Reshaping a Minibinder Against a Strongyloides STAT Protein

The target is a Strongyloides STAT transcription factor containing an all-alpha domain: MYFLSEIPYNERCDFIRIGRQMNTTKDEIIKQQDKYMNKYSEIAKKRYEEYKTSQDEKKTRDKARLDKMANKLSNEAKQLYNKIYSVINNNNVTLFQEYELCHTIINEAPFKNVVEASFLIPAKYYADEYDGHFIFHIHDEPLGCYNC

The starting design is a 92-residue minibinder: RRFRRMLALVQIAFEVLEENGNYDFDFEFNPDLSPEEQLDKWFKKFLKLLLKLNGEDVDPVVAAFLDGDDDEDEALALFRRALRRSRRRRRR

Predicted complex (target, then binder):
């Protein structure tokens, strides 16, 4: 999130905290982050819009790549993949709801299908709490933002 | 469960290897293997690839572990350490 360098250091945490809300829908989080950036310089807002565009493009490329890989799965494993991504791509749910729904879908699925589709499903939805903590440290954001 | 822990680590290893240009990994799913056997195969394969990425040799102790199937907690710890080192070697 390179546009954060255009924001005073003490205020970067407020932007990040908005994105970490567990009981706010993803659509509302986006609206709150957009509103938060309105008070900053034109350079900061421009970089934020560039960042959002770049992330949307990356999301589209990553989904296309994953869909290509999913075509090699059995029908049952592909259905699991599609079900998970229907939740991930639903911006009308909270982050808590997303996590709980995906966890439930995976826990109810035959383990064979979970293993077959595992490389296409983000690890946070099937890792236990212990490995979830390790995974978070491996995929850390820049350390400066971590102290928030 | 421990298999969910193994799956999570294997998936992260794939992401790390992909970021380092090892994109062409064929996820061969063998329907004749149990899910546990398939996962064990992937786990050992990705551990070897992570060690190679880190410039680490597969020493006799690690080789014996990879050929055996001893302590699963030690296997998980070894894998986590290899992942952490792969992250530190730079990504971009």
């Amino acid at each position: 999130m390179y546009f954060l360098s255009e924001i005073p250091y003490n205020e970067r945490c407020d932007f990040i905290r908005i994105g970490r809300q567990m009981n706010t829908t993803k659509d509302e989080i986006i609206k709150q982050q957009d509103k938060y950036m309105n008070k900053y310089s034109e350079i900061a807002k421009k970089r934020y819009e560039e960042y959002k565009t770049s992330q949307d493009e990356k999301k589209t490329r990553d989904k296309a790549r994953l869909d290509k890989m999913a075509n090699k799965l059995s029908n049952e494993a592909k259905q699991l993949y599609n079900k998970i991504y229907s939740v991930i791509n639903n911006n009308n749910v909270t982050l808590f709801q997303e996590y709980e729904l995906c966890h439930t879908i995976i826990n109810e699925a035959p383990f064979k299908n979970v293993v077959e589709a595992s490389f296409l499903i983000p690890a946070k939805y099937y890792a236990d709490e212990y490995d979830g903590h390790f995974i978070f440290h491996i995929h850390d954001e820049p350390l400066g933002c971590y102290n928030c | 469960r421990r298999f969910r822990r193994m799956l999570a680590l294997v998936q992260i290893a794939f992401e790390v290897l992909e970021e380092n240009g090892n994109y062409d990994f064929d996820f061969e799913f063998n329907p004749d293997l149990s899910p546990e056997e398939q996962l064990d195969k992937w786990f050992k394969k990705f551990l070897k690839l992570l060690l190679k990425l880190n410039g680490e040799d597969v020493d006799p102790v690690v080789a014996a572990f990879l050929d055996g199937d001893d302590d699963e907690d030690e296997a998980l710890a070894l894998f986590r350490r290899a992942l952490r080192r792969s992250r530190r070697r730079r990504r971009r």

The site spans the target's helical residues around R65 and the helices and loops from F111 to H139. All structures are computed, and every effect comes from comparing predicted interfaces rather than from measurement. Each variant is judged against the working design, the best so far. Substitutions are always in the binder.

Q: In the first helix, E15 hydrogen-bonds to target H139, while loop residue F29 rests against target K112 and E116. What does E15->K + F29->E do?

A: It is predicted to diminish binding sharply. No reliable complex emerges. A carboxylate beside E116 may be repelled, but the change at 15 could also be responsible.

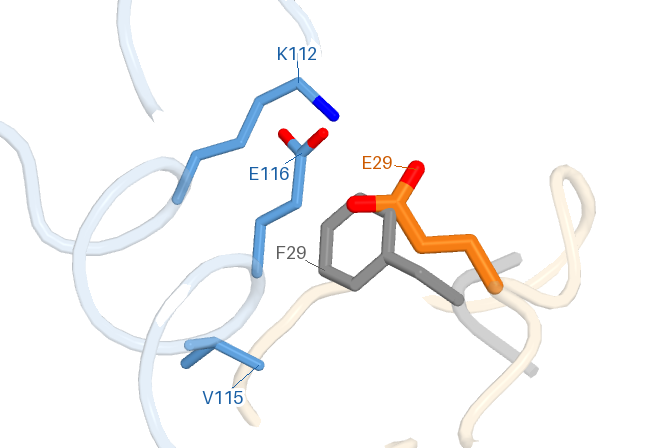
F29->E beside target K112, V115 and E116, with the old side chain gray, the new one orange and target residues blue. In every panel, a dashed line is a polar contact in that particular model; the text counts only contacts that most of the models share.

Q: Binder R5 and R80 form salt bridges with target D131, and E18 with target R65. How does R5->S + E18->P + R80->L fare?

A: A large reduction in affinity is expected. The binder's placement becomes uncertain. These charge pairs go together, and proline may distort the first helix, so the causes cannot be separated.

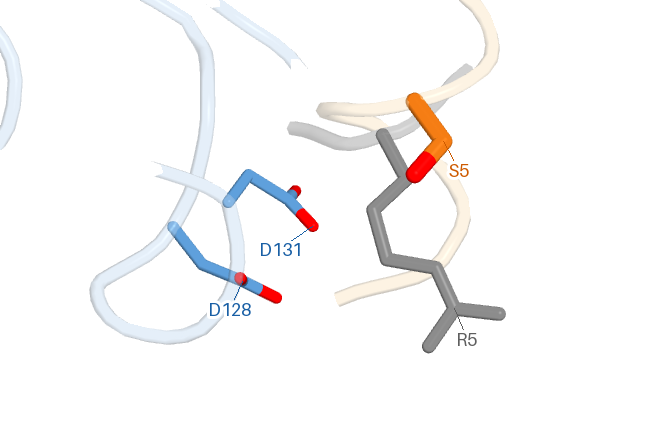
R5->S with target D128 and D131.

Q: F14 in the first helix and W42 in the second both contact target F119, and W42 also meets V115. What about F14->W + W42->F?

A: Predicted binding falls steeply, with no dependable arrangement of the chains. Enlarging one ring while shrinking the other may spoil the fit around F119.

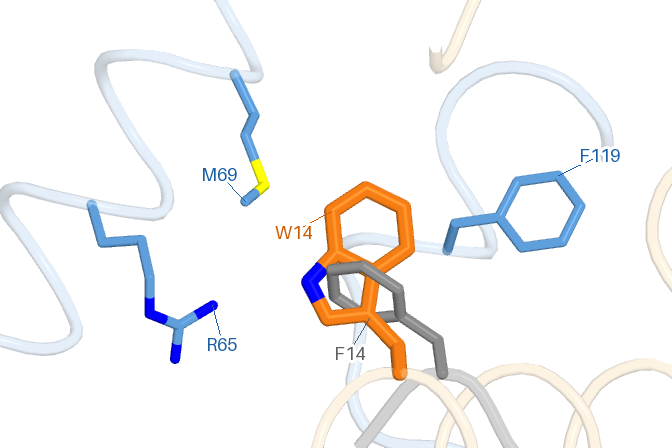
F14->W with target R65, M69 and F119.

Q: In the fourth helix, R80 touches target Y130, D131 and F134, L83 lies against F134, and R84 grazes it. What follows from R80->D + L83->T + R84->M?

A: This variant is expected to reduce affinity. Its docking is unresolved. Aspartate near D131 could be repelled, and threonine offers F134 less nonpolar surface.

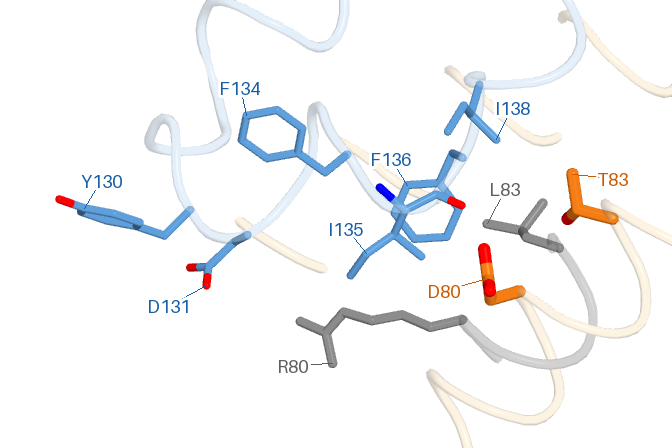
R80->D + L83->T with target Y130, D131 and F134.

Q: Q38, in the second helix, only brushes target V115. What does Q38->M bring?

A: It is predicted to diminish binding. Methionine finds no lasting contact with the target, so the added hydrophobicity apparently buys nothing.

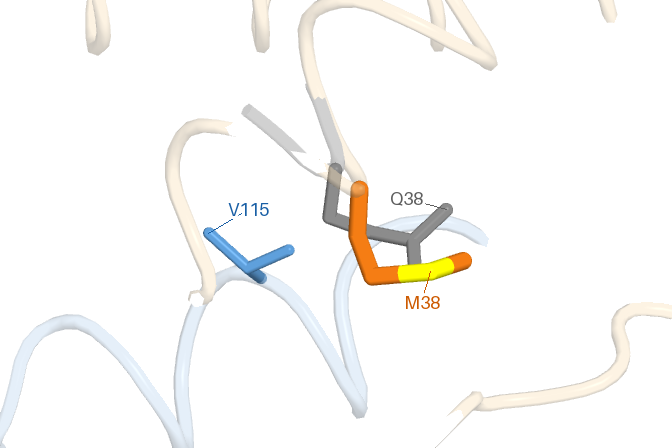
Q38->M near target V115.

Q: Loop residue F29 leans on target K112 and E116. What happens with F29->Y?

A: Predicted affinity stays about level. Tyrosine meets V115 and E116, so a similar ring seems to serve as well. Binder R80 loses its salt bridge with D131 at no evident net cost. The starting design remains the working design.

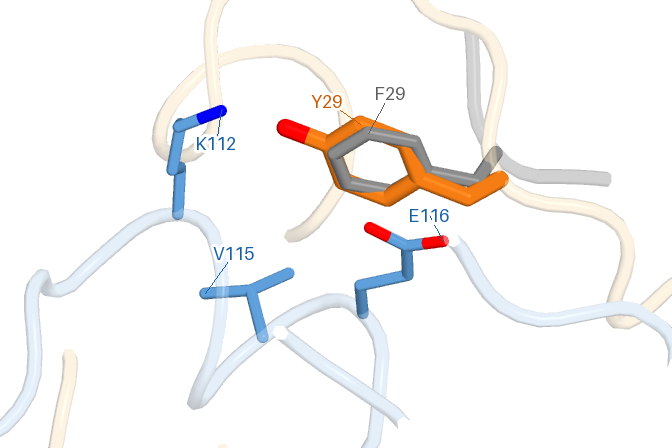
F29->Y with target K112, V115 and E116.

Q: From the second helix, W42 covers target V115 and F119, and F46 also reaches F119. How does W42->M + F46->V perform?

A: Affinity is expected to drop. The complex cannot be placed with confidence. Removing both rings probably strips packing from F119, and may loosen the binder's own core.

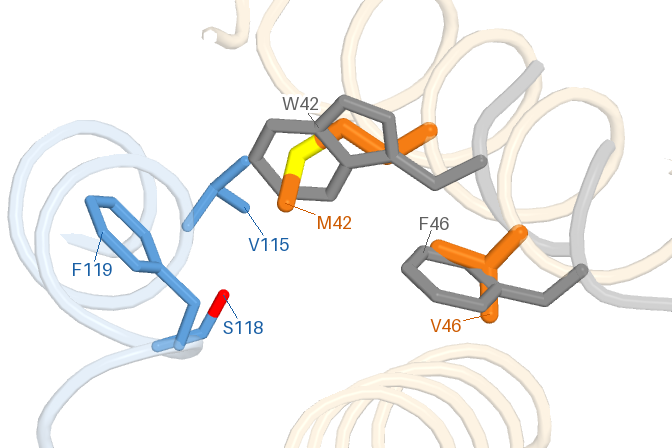
W42->M + F46->V with target V115, S118 and F119.

Q: Q11, in the first helix, sits against target A123 and Y126. What is the effect of Q11->S?

A: It is predicted to boost binding. Serine still touches A123 and hydrogen-bonds to the backbone of I121 and A123, while binder F14 gains contact with target M69. A short hydroxyl side chain probably lets the helix settle against this stretch of backbone. S11 enters the working design.

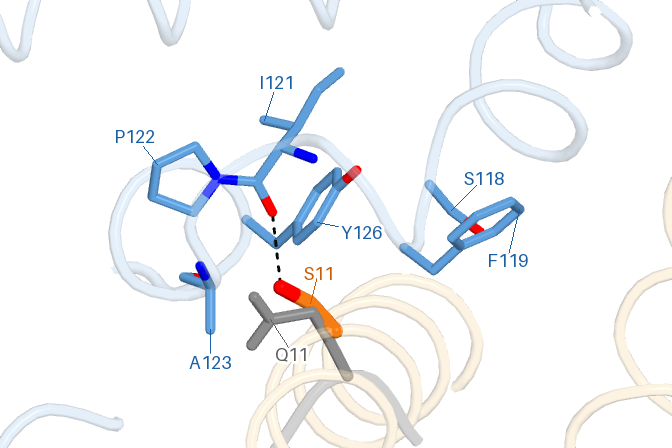
Q11->S with target I121, P122, A123 and Y126.

Q: Along that helix, R5 pairs with target D131, and I12 contacts target A123, I138 and H139. What comes of R5->K + I12->M?

A: Little change in affinity is expected. Lysine makes no persistent contact and methionine retains only A123, suggesting that the lost contacts are not essential. Neither substitution is kept.

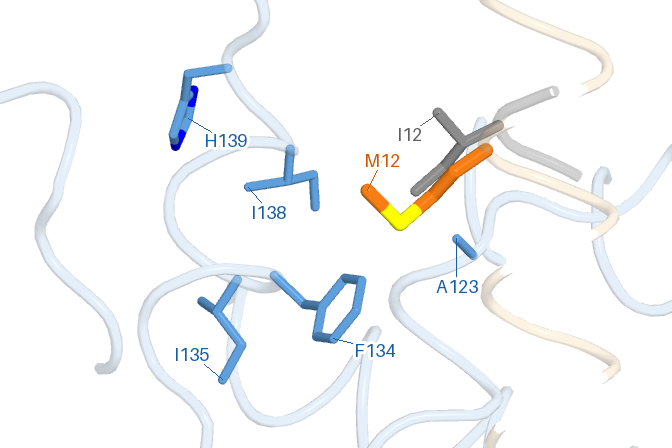
I12->M with target A123, I138 and H139.

Q: F3, near the binder's N-terminus, touches target F111, and Q38 now rests on target V115. What about F3->Q + Q38->N?

A: Predicted binding is essentially unchanged, and the working design stands. Glutamine still meets F111, asparagine skims V115, and binder F29 picks up V115. Position 3 appears not to need a ring.

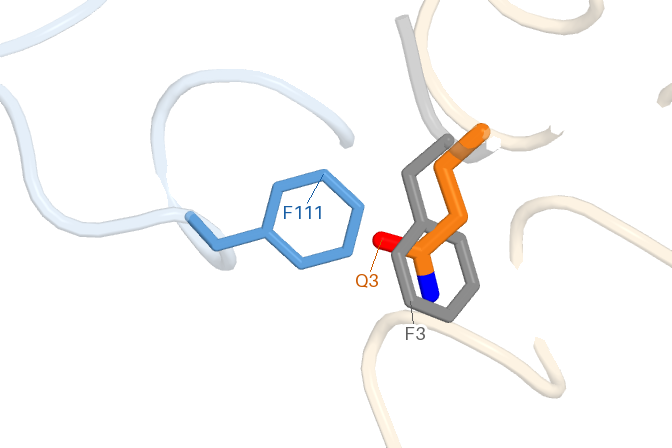
F3->Q beside target F111.

Q: L7, in the first helix, nestles against target V114, V115 and Y126. How does L7->Y turn out?

A: It is expected to reduce affinity greatly. No credible bound arrangement is found. Tyrosine is probably too bulky, or its hydroxyl too polar, for the space leucine fills.

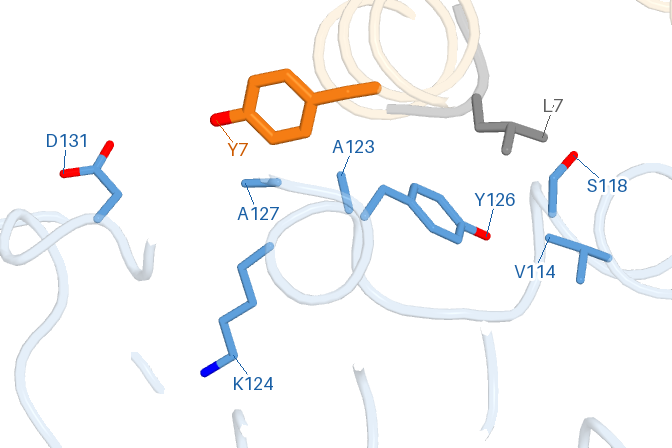
L7->Y with target V114, S118, Y126 and D131.

Q: Q38 lies against target V115. What does Q38->R do?

A: A severe loss of binding is predicted. Arginine holds no stable target contact, and binder S11 loses its hydrogen bond to A123. Taken with methionine and asparagine, this suggests that the position favors modest, neutral polar side chains.

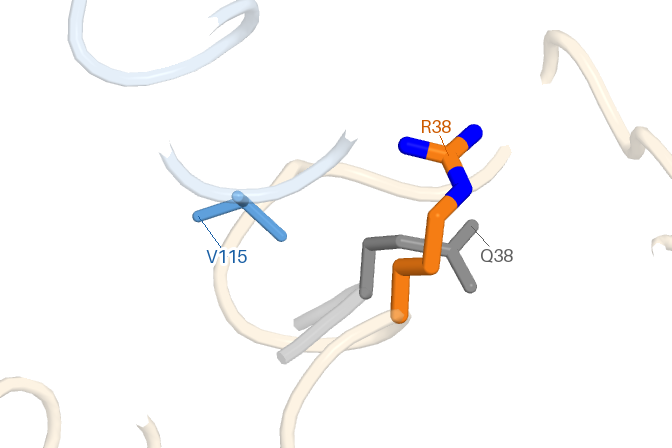
Q38->R near target V115.

Q: V10, in the first helix, contacts target F119. In the fourth, L83 touches target I138, and R89 has no regular partner. What results from V10->G + L83->V + R89->Q?

A: This variant is predicted to diminish binding substantially. Glycine hardly reaches F119, V83 keeps I138, Q89 stays unengaged, and S11's bond to A123 disappears. Glycine is the likeliest cause, since it removes packing and destabilizes helices, though it is not tested alone.

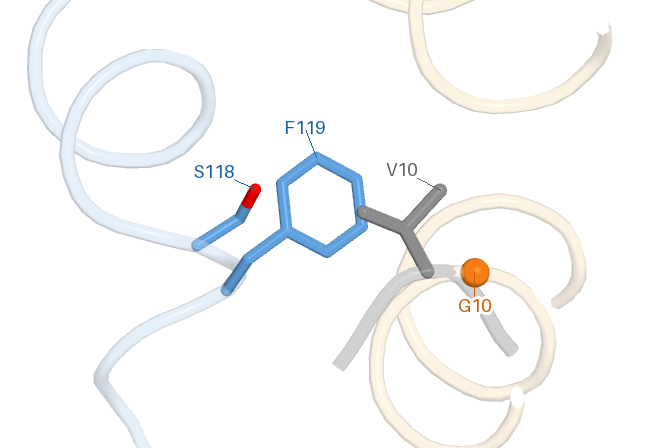
V10->G with target S118 and F119.

Q: E18 forms a salt bridge with target R65, F29 touches target K112 and E116, and W42 spans target V115, E116 and F119. What about E18->L + F29->I + W42->Y?

A: The combination is expected to enhance affinity. Tyrosine stays against E116 and F119 and adds a hydrogen bond to the E116 backbone. Isoleucine keeps E116, and leucine only grazes R65 and L66. The new bond may contribute, though credit belongs to the whole set, which joins the working design.

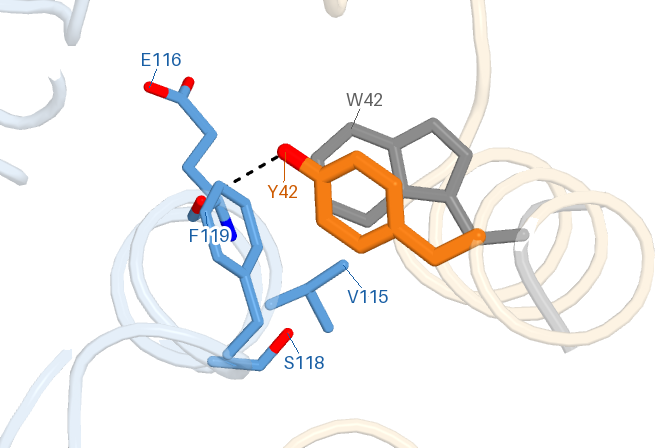
W42->Y with target V115, E116 and F119.

Q: F3 still rests on target F111. What does F3->L change?

A: Predicted affinity holds roughly steady. Leucine maintains the contact, again suggesting a tolerant position. Binder R4 gains a salt bridge with target D128, while F14 loses L120. F3 is retained.

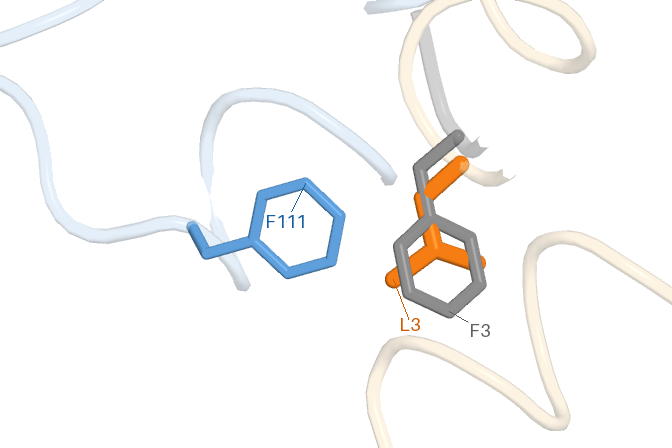
F3->L beside target F111.

Q: In the binder's loops, F25 lightly touches target M69 and K72, and V58 has no consistent target contact. How does F25->I + V58->S fare?

A: Binding is predicted to improve, and both substitutions are kept. Isoleucine just brushes M69, and serine remains unengaged. The R4 bridge to D128 appears, but it also accompanies F3->L without a net benefit, so the contacts do not readily explain the gain.

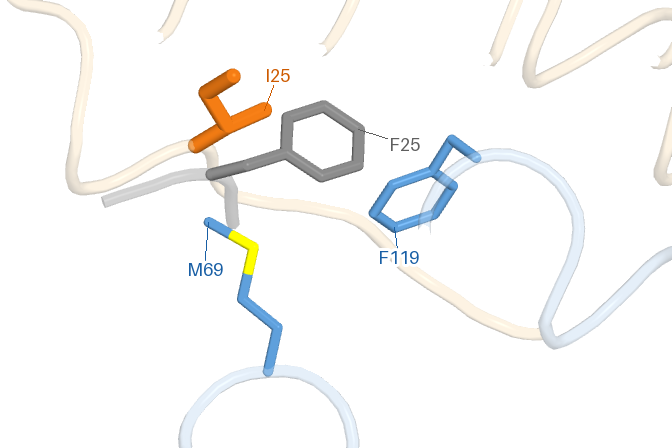
F25->I with target M69 and F119.

The best design overall carries Q11->S + E18->L + F25->I + F29->I + W42->Y + V58->S. Its interface is confidently modelled, and it is expected to bind far more strongly than the start.

Its sequence is: RRFRRMLALVSIAFEVLLENGNYDIDFEINPDLSPEEQLDKYFKKFLKLLLKLNGEDSDPVVAAFLDGDDDEDEALALFRRALRRSRRRRRR

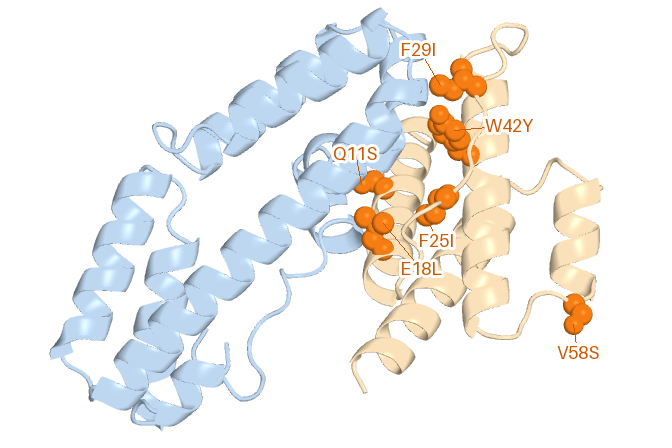
The whole final complex, with the target pale blue, the binder pale orange and side chains that differ from the start as orange spheres.

What does this target want from a binder? The predictions favor nonpolar cover around target F119, supplied by binder V10, F14, F27, Y42 and F46, with F14 and F27 extending to target M69. They favor leucine at 7 against target V114, V115 and Y126. They also favor hydroxyl groups that reach the target's backbone: serine at 11 for I121 and A123, and, less certainly, tyrosine at 42 for E116.

Position 3 appears flexible, position 29 accepts aromatic or branched nonpolar residues, and the salt bridges from 5, 18 and 80 each seem dispensable in some setting. The predictions argue against tyrosine at 7 and methionine or arginine at 38. On evidence from combined substitutions only, they also discourage glycine or proline in the first helix, acids facing target E116 or D131, and removing both rings at 42 and 46.